Scientist: Which surface does this 64-residue minibinder cover on its target, a pentapeptide repeat-containing protein from Actinomycetes?

Colleague: A patch of loops, where leucines, a phenylalanine and a tryptophan lie among arginines and aspartates. Every structure and binding outcome here is computed, not measured.

Scientist: The target sequence is PDRSGADLAGADLRGADLRRADLRGTVLIGADLRRADLRGADLLGADTRGADLGGTDLRDALFLTRTQLDAARGDRVTHLPAWADRPAHWPA

The starting binder is MRSLDDLSPEKRRAFLAYLRREYRRSLEKGYVPDVESFLELAIAVYAEEASDEDREEIRRAVLQ

Predicted complex (target, then binder):
């Protein structure tokens, strides 16, 4: 799905299929992405402050940054690429 | 991260493999026309203080 530049602040995206979605520049502030599938999604410039990534699948997401992860909430079942450190403020 | 030196050797190798997949997908989707454009983008996004040596390491990894 192409959501480039979209304003999805506070959106309910729980369980959404966003595989390979174009989310470049998307405003995801406060969005609920719990258990969403973001494999292959392009997150370049996406604003994830306060987003809930609990159980979200971020494997192979494009341009996933440490800053985006630090700005969001996640949990122990959030799936991250192998190189990414899990932010310390996420629950164990 | 500011440069590749911020990563442990294991995470560095995983990151370079990740960038290779990212490059291939970026080409497929038309986000970048070539490797040099991809390198400029990747450095700006991930490693803004990358040295010339880091840039060459990334180029080599994504083209192999």

Where do they meet?

Colleague: Binder helix 1 runs along target L62, F63 and W83, with salt bridges from its K11 to target D85 and its R21 to target D60. Helix 2 brings L41, V45 and Y46 against target F63. This design is the first incumbent, the best so far, on which each candidate is built and against which it is judged.

Scientist: Does the Y46W candidate retain, exceed or fall short of the incumbent's binding?

Colleague: It is predicted to fall short. Binder Y46 packs against target F63 and W83 and hydrogen-bonds to the backbone of F63 and L64. Tryptophan may be too bulky here, but no reliable pose emerges to show it.

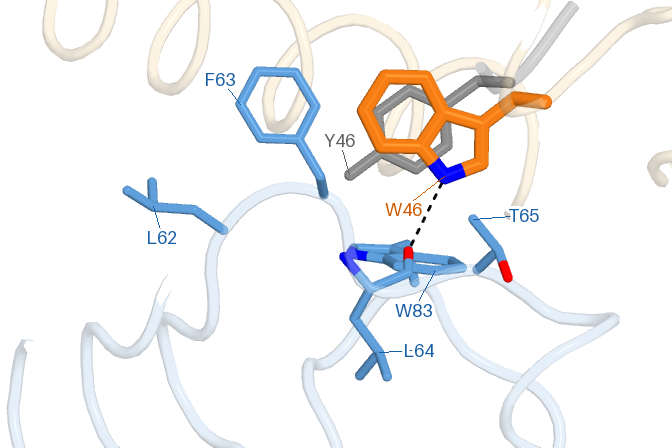
Y46W near target F63, L64 and W83, with the old side chain gray, the new one orange and target residues blue. In every panel, a dashed line is a polar contact in that particular model; the text counts only contacts that most of the models share.

Scientist: Does Y46F represent an improvement in binding?

Colleague: No, a predicted regression. Phenylalanine keeps the ring but lacks the hydroxyl for those backbone bonds. That may matter in this design, though the candidate's placement is uncertain.

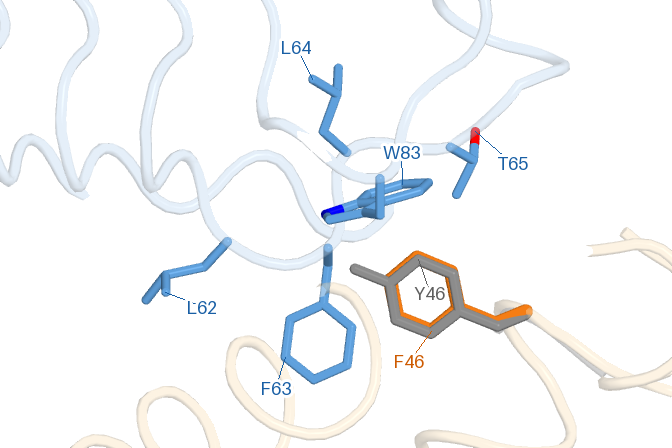
Y46F beside target F63, L64 and W83.

Scientist: Could Y18W, L41R and Y46F together cost the binder some grip?

Colleague: Yes, the predicted grip loosens. Binder Y18 bonds to the backbone of target A61 and rests on P81 and W83, while binder L41 meets target F63. The new contacts are unresolved, and Y46F already loses alone, so the other substitutions cannot be judged.

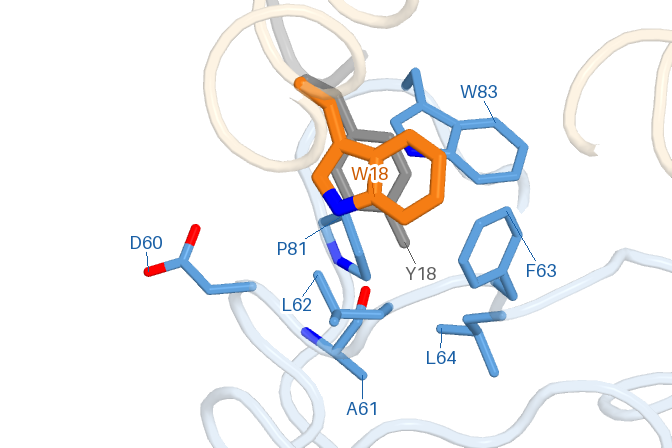
Y18W, laid onto the earlier design's pose, near target A61, P81 and W83.

Scientist: How do E22L and L41R alter the interaction?

Colleague: They leave it about the same in the prediction. Binder E22 lies against target L62 and F63 and bonds to the F63 backbone. Leucine could suit those nonpolar neighbours while arginine at 41 suits F63 less, but without a dependable pose, such cancellation is a guess.

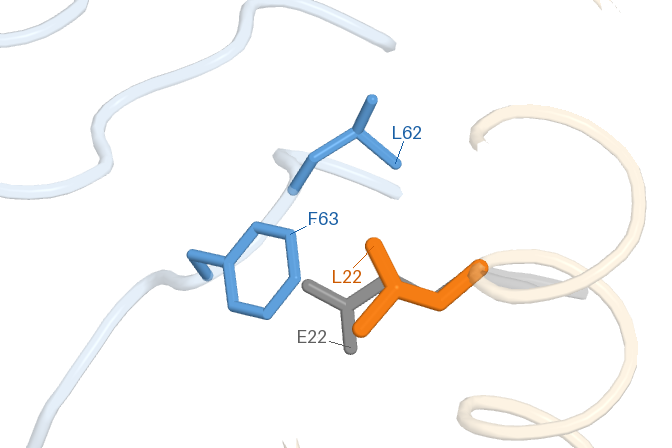
E22L beside target L62 and F63.

Scientist: Does E22A retain, exceed or fall short of the incumbent's binding?

Colleague: It exceeds it in the model. Alanine gives up the glutamate's backbone bond and only grazes target L62, while binder Y46 gains contact with target L64. Plausibly a small, helix-friendly residue spares the cost of burying a charge. This becomes the incumbent.

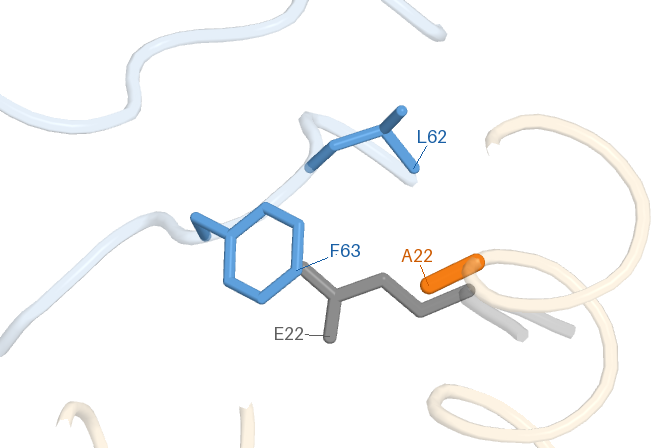
E22A beside target L62 and F63.

Scientist: Are F15E, A22F and Y46I together an improvement?

Colleague: No, a large predicted regression, with no trustworthy pose. Binder F15 and Y46 both lean on target W83, and both lose their rings, while a bulky ring replaces the alanine by target L62. Any of these could be responsible.

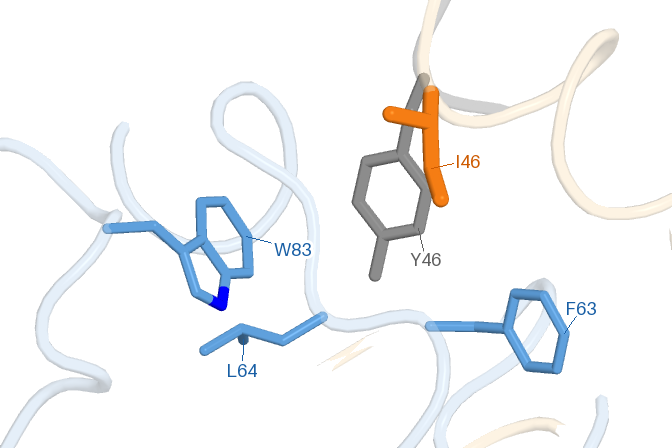
Y46I, laid onto the earlier design's pose, near target F63, L64 and W83.

Scientist: Could Y18T with Y31I cost some grip?

Colleague: No, the predicted grip tightens greatly. Binder Y18 had packed against target D60, A61 and W83 and bonded to the A61 and F63 backbone; threonine just brushes A61, L62 and W83. Binder I31 keeps the tyrosine's contact with target R24 but loses D42. Meanwhile, binder A22 settles onto target L62 and F63, and binder R25 bonds to the backbone of target G40. Smaller side chains may let helix 1 seat better, though neither substitution can take sole credit. Both are carried forward.

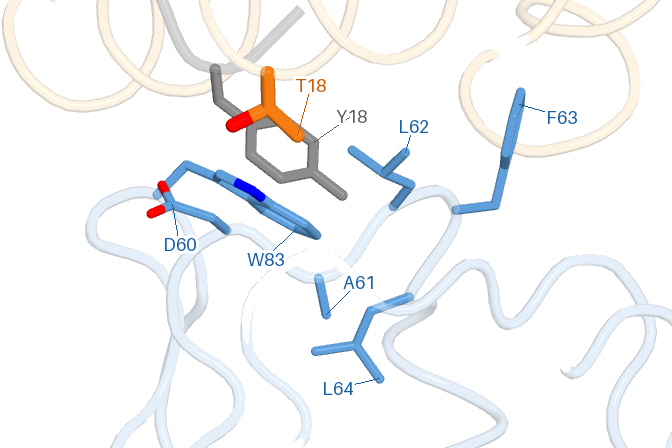
Y18T near target A61, L62 and W83.

Scientist: How do A22D, S37A and Y46N alter the interaction?

Colleague: It is predicted to be sharply diminished, and the pose is unresolved. Binder S37 had no steady target contact. Likelier causes are a charge placed against target L62 and F63, and the loss of the binder's ring against target F63, L64, T65 and W83.

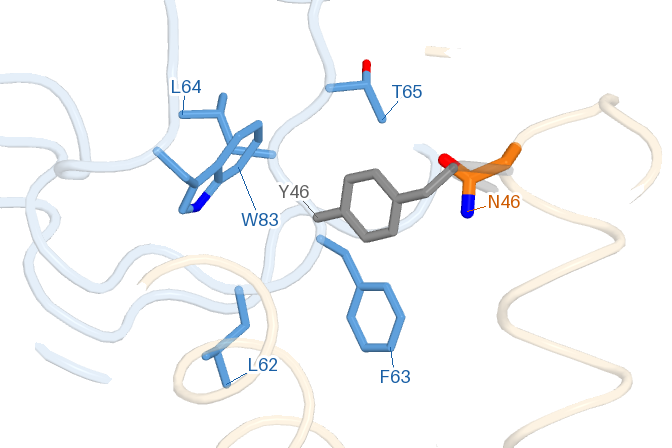
Y46N, laid onto the earlier design's pose, near target F63, L64, T65 and W83.

Scientist: Does K29T with I43P retain, exceed or fall short of the incumbent's binding?

Colleague: It falls far short in the prediction. Binder position 29 skims target R24 before and after, and 43 makes no lasting contact. However, proline may distort helix 2, which fits binder L41 losing target F63 and binder Y46 losing target T65. A new bond from binder R25 to the target R20 backbone does not compensate.

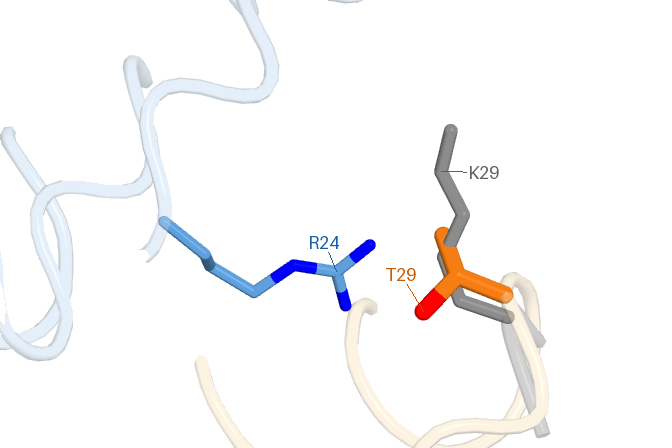
K29T beside target R24.

Scientist: Is L41Y with Y46F an improvement?

Colleague: No, a steep predicted regression. Binder L41 fits against target L44 and F63, where tyrosine might be crowded, and position 46 again loses its hydroxyl. With no credible pose, the causes stay inseparable.

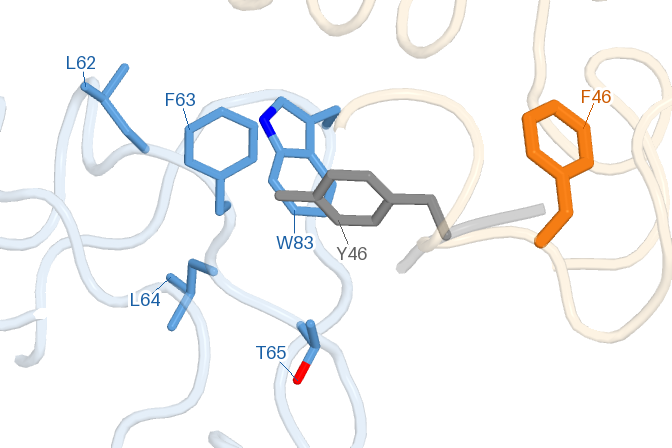
Y46F near target F63, L64, T65 and W83.

Scientist: Could P33K, Y46F and A47L cost some grip?

Colleague: No, the modelled grip tightens, and this becomes the incumbent. Binder F46 loses the backbone bonds and target L64 but still packs against F63, T65 and W83, and binder M1 regains contact with target W83. Binder positions 33 and 47, both in loops, make no steady contact before or after, so the contacts do not readily explain the gain. The hydroxyl appears dispensable in this setting, but Y46F itself is not shown to help.

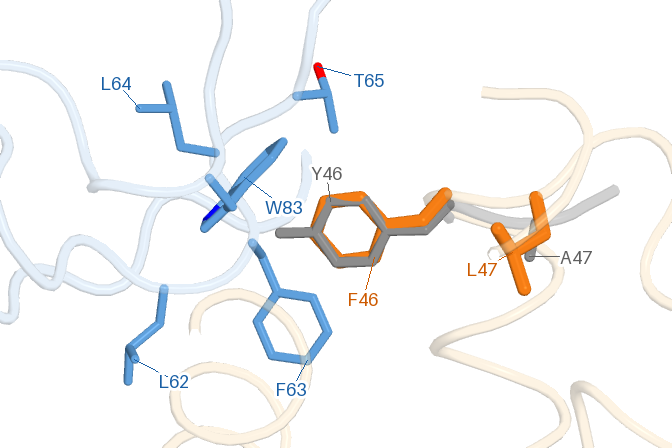
Y46F and A47L near target F63, T65 and W83.

Scientist: How do L7F, L41M and V45L alter the interaction?

Colleague: It is diminished in the model. Binder F7 rests on target W83, which leucine only grazed, but binder M1 loses that contact. Target L44 passes from binder position 41 to 45, and both still meet target F63. The larger side chains seem to trade contacts without improving the fit.

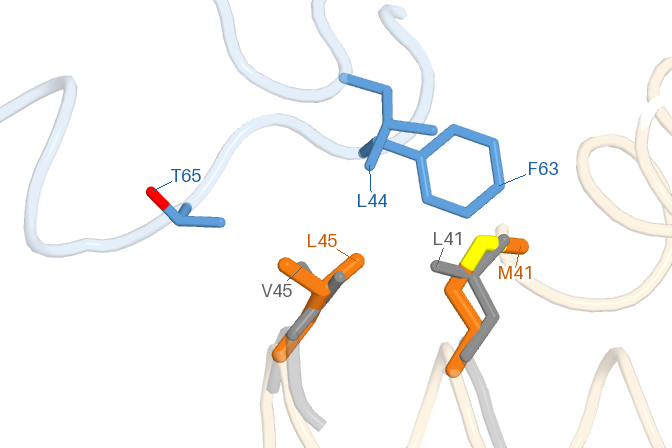
V45L and L41M near target L44, F63 and T65.

Scientist: Does R21F with I31Q retain, exceed or fall short of the incumbent's binding?

Colleague: It roughly retains it in the prediction. Binder position 21 trades its salt bridge with target D60 for a faint touch on L62. Binder Q31 still packs against target R24 and adds a hydrogen bond to it, as does binder S26. Gains and losses may cancel, and the incumbent stays.

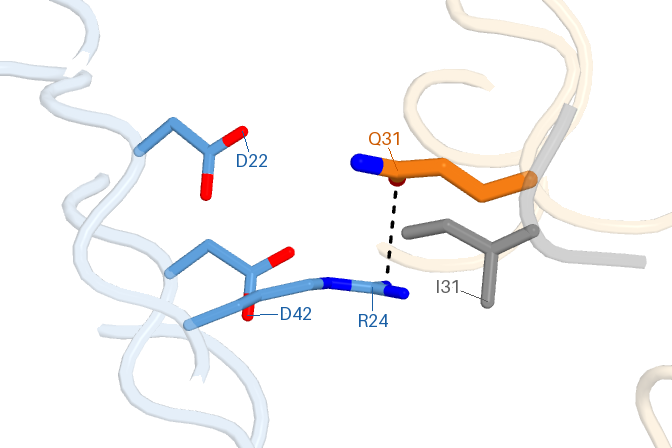
I31Q near target D22, R24 and D42.

Scientist: Is A14F an improvement?

Colleague: No, predicted binding is neither better nor worse. Binder A14 sits against target A82, and phenylalanine reaches W83 as well. There seems to be room for a ring but little reward, so alanine stays.

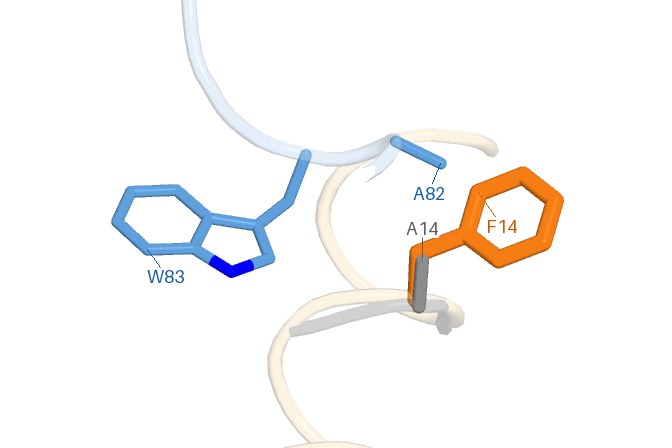
A14F beside target A82 and W83.

Scientist: Could L7I with R25L cost some grip?

Colleague: Yes, the predicted grip loosens badly. Binder I7 loses the light touch on target W83. Binder L25 still meets target L62 and removes a like charge near target R20, but cannot make arginine's bond to the G40 backbone. Binder A22 also loses target L62, while binder A14 picks up target W83. I suspect the lost bond, though it is not isolated.

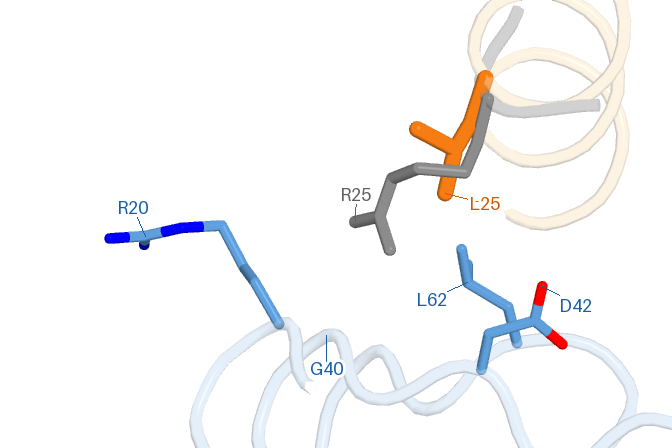
R25L near target R20, G40, D42 and L62.

Scientist: How do L7M, K11Y and R25K alter the interaction?

Colleague: It is greatly diminished in the model, with no firm placement. Binder L7 was marginal at target W83. Tyrosine cannot replace binder K11's salt bridge with target D85, and lysine at 25 keeps the charge but may not reproduce arginine's bond to target G40. Either loss could contribute.

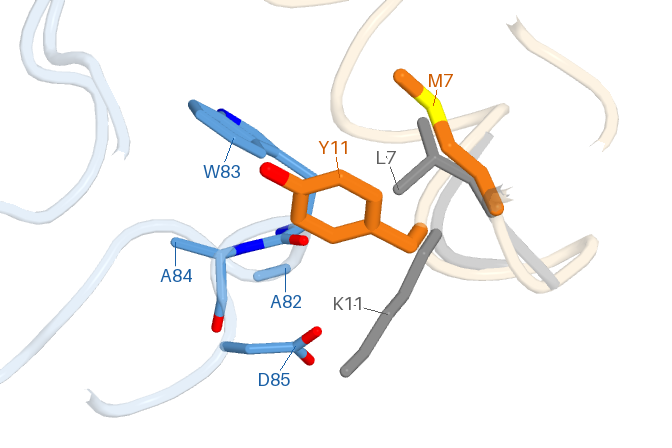
K11Y and L7M, laid onto the earlier design's pose, near target W83 and D85.

Scientist: Does A22T retain, exceed or fall short of the incumbent's binding?

Colleague: It is predicted to fall far short. Threonine meets target L62 and F63 just as alanine does, and binder A14 and T18 gain packing on target W83, so the contacts do not explain it. Branching beside the backbone may strain the helix or disturb its seating.

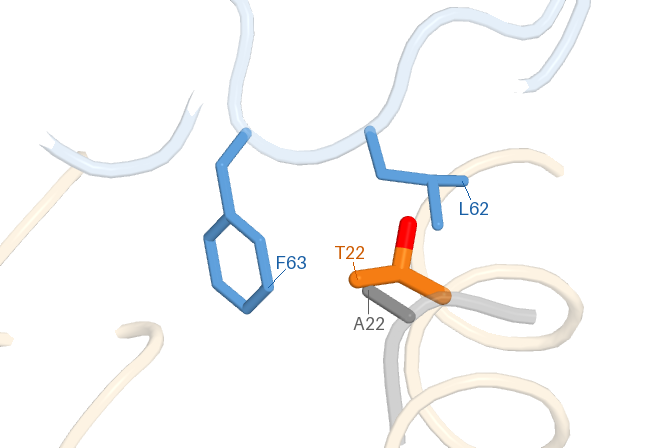
A22T against target L62 and F63.

Scientist: Is A22I an improvement?

Colleague: No, a large predicted regression. Isoleucine also keeps target L62 and F63, while binder A14 and T18 gain packing on target W83, and binder K11 on target D85. Since a nonpolar branched residue fares as poorly as threonine, shape looks more important than polarity here.

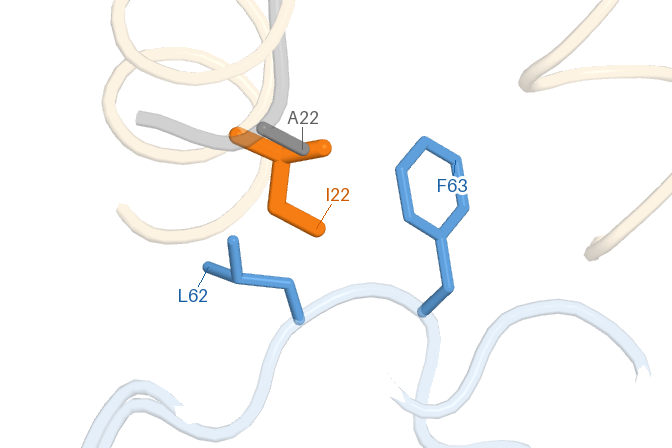
A22I against target L62 and F63.

Scientist: Which design is best overall?

Colleague: The one carrying Y18T, E22A, Y31I, P33K, Y46F and A47L. It is predicted to bind far better than the start, with a confidently modelled interface.

Its sequence is MRSLDDLSPEKRRAFLATLRRAYRRSLEKGIVKDVESFLELAIAVFLEEASDEDREEIRRAVLQ

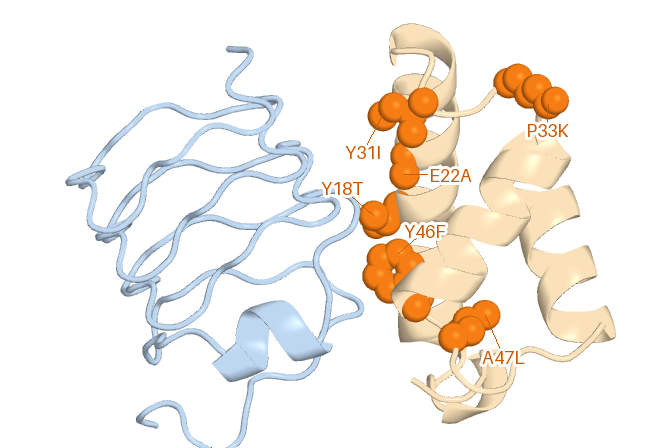
The whole final complex, with the target pale blue, the binder pale orange and side chains that differ from the start as orange spheres.

Scientist: What does this target want from a binder?

Colleague: The predictions favor nonpolar cover for target F63 and W83. Binder F38, L41, V45 and F46 gather around the first, and binder M1, F15 and F46 around the second. Binder position 46 suits tyrosine or, in the right setting, phenylalanine, and 22 does best as alanine against target L62 and F63. Smaller residues at binder 18 and 31, threonine and isoleucine, are favored as a pair.

Around that core, the predictions favor keeping binder K11 for target D85 and binder R25 for the target G40 backbone, though neither is tested alone. Binder R21's bridge to target D60 looks replaceable, at least alongside Q31. They argue against threonine or isoleucine at 22, probably against proline within helix 2, and against adding bulk merely to touch more of the target.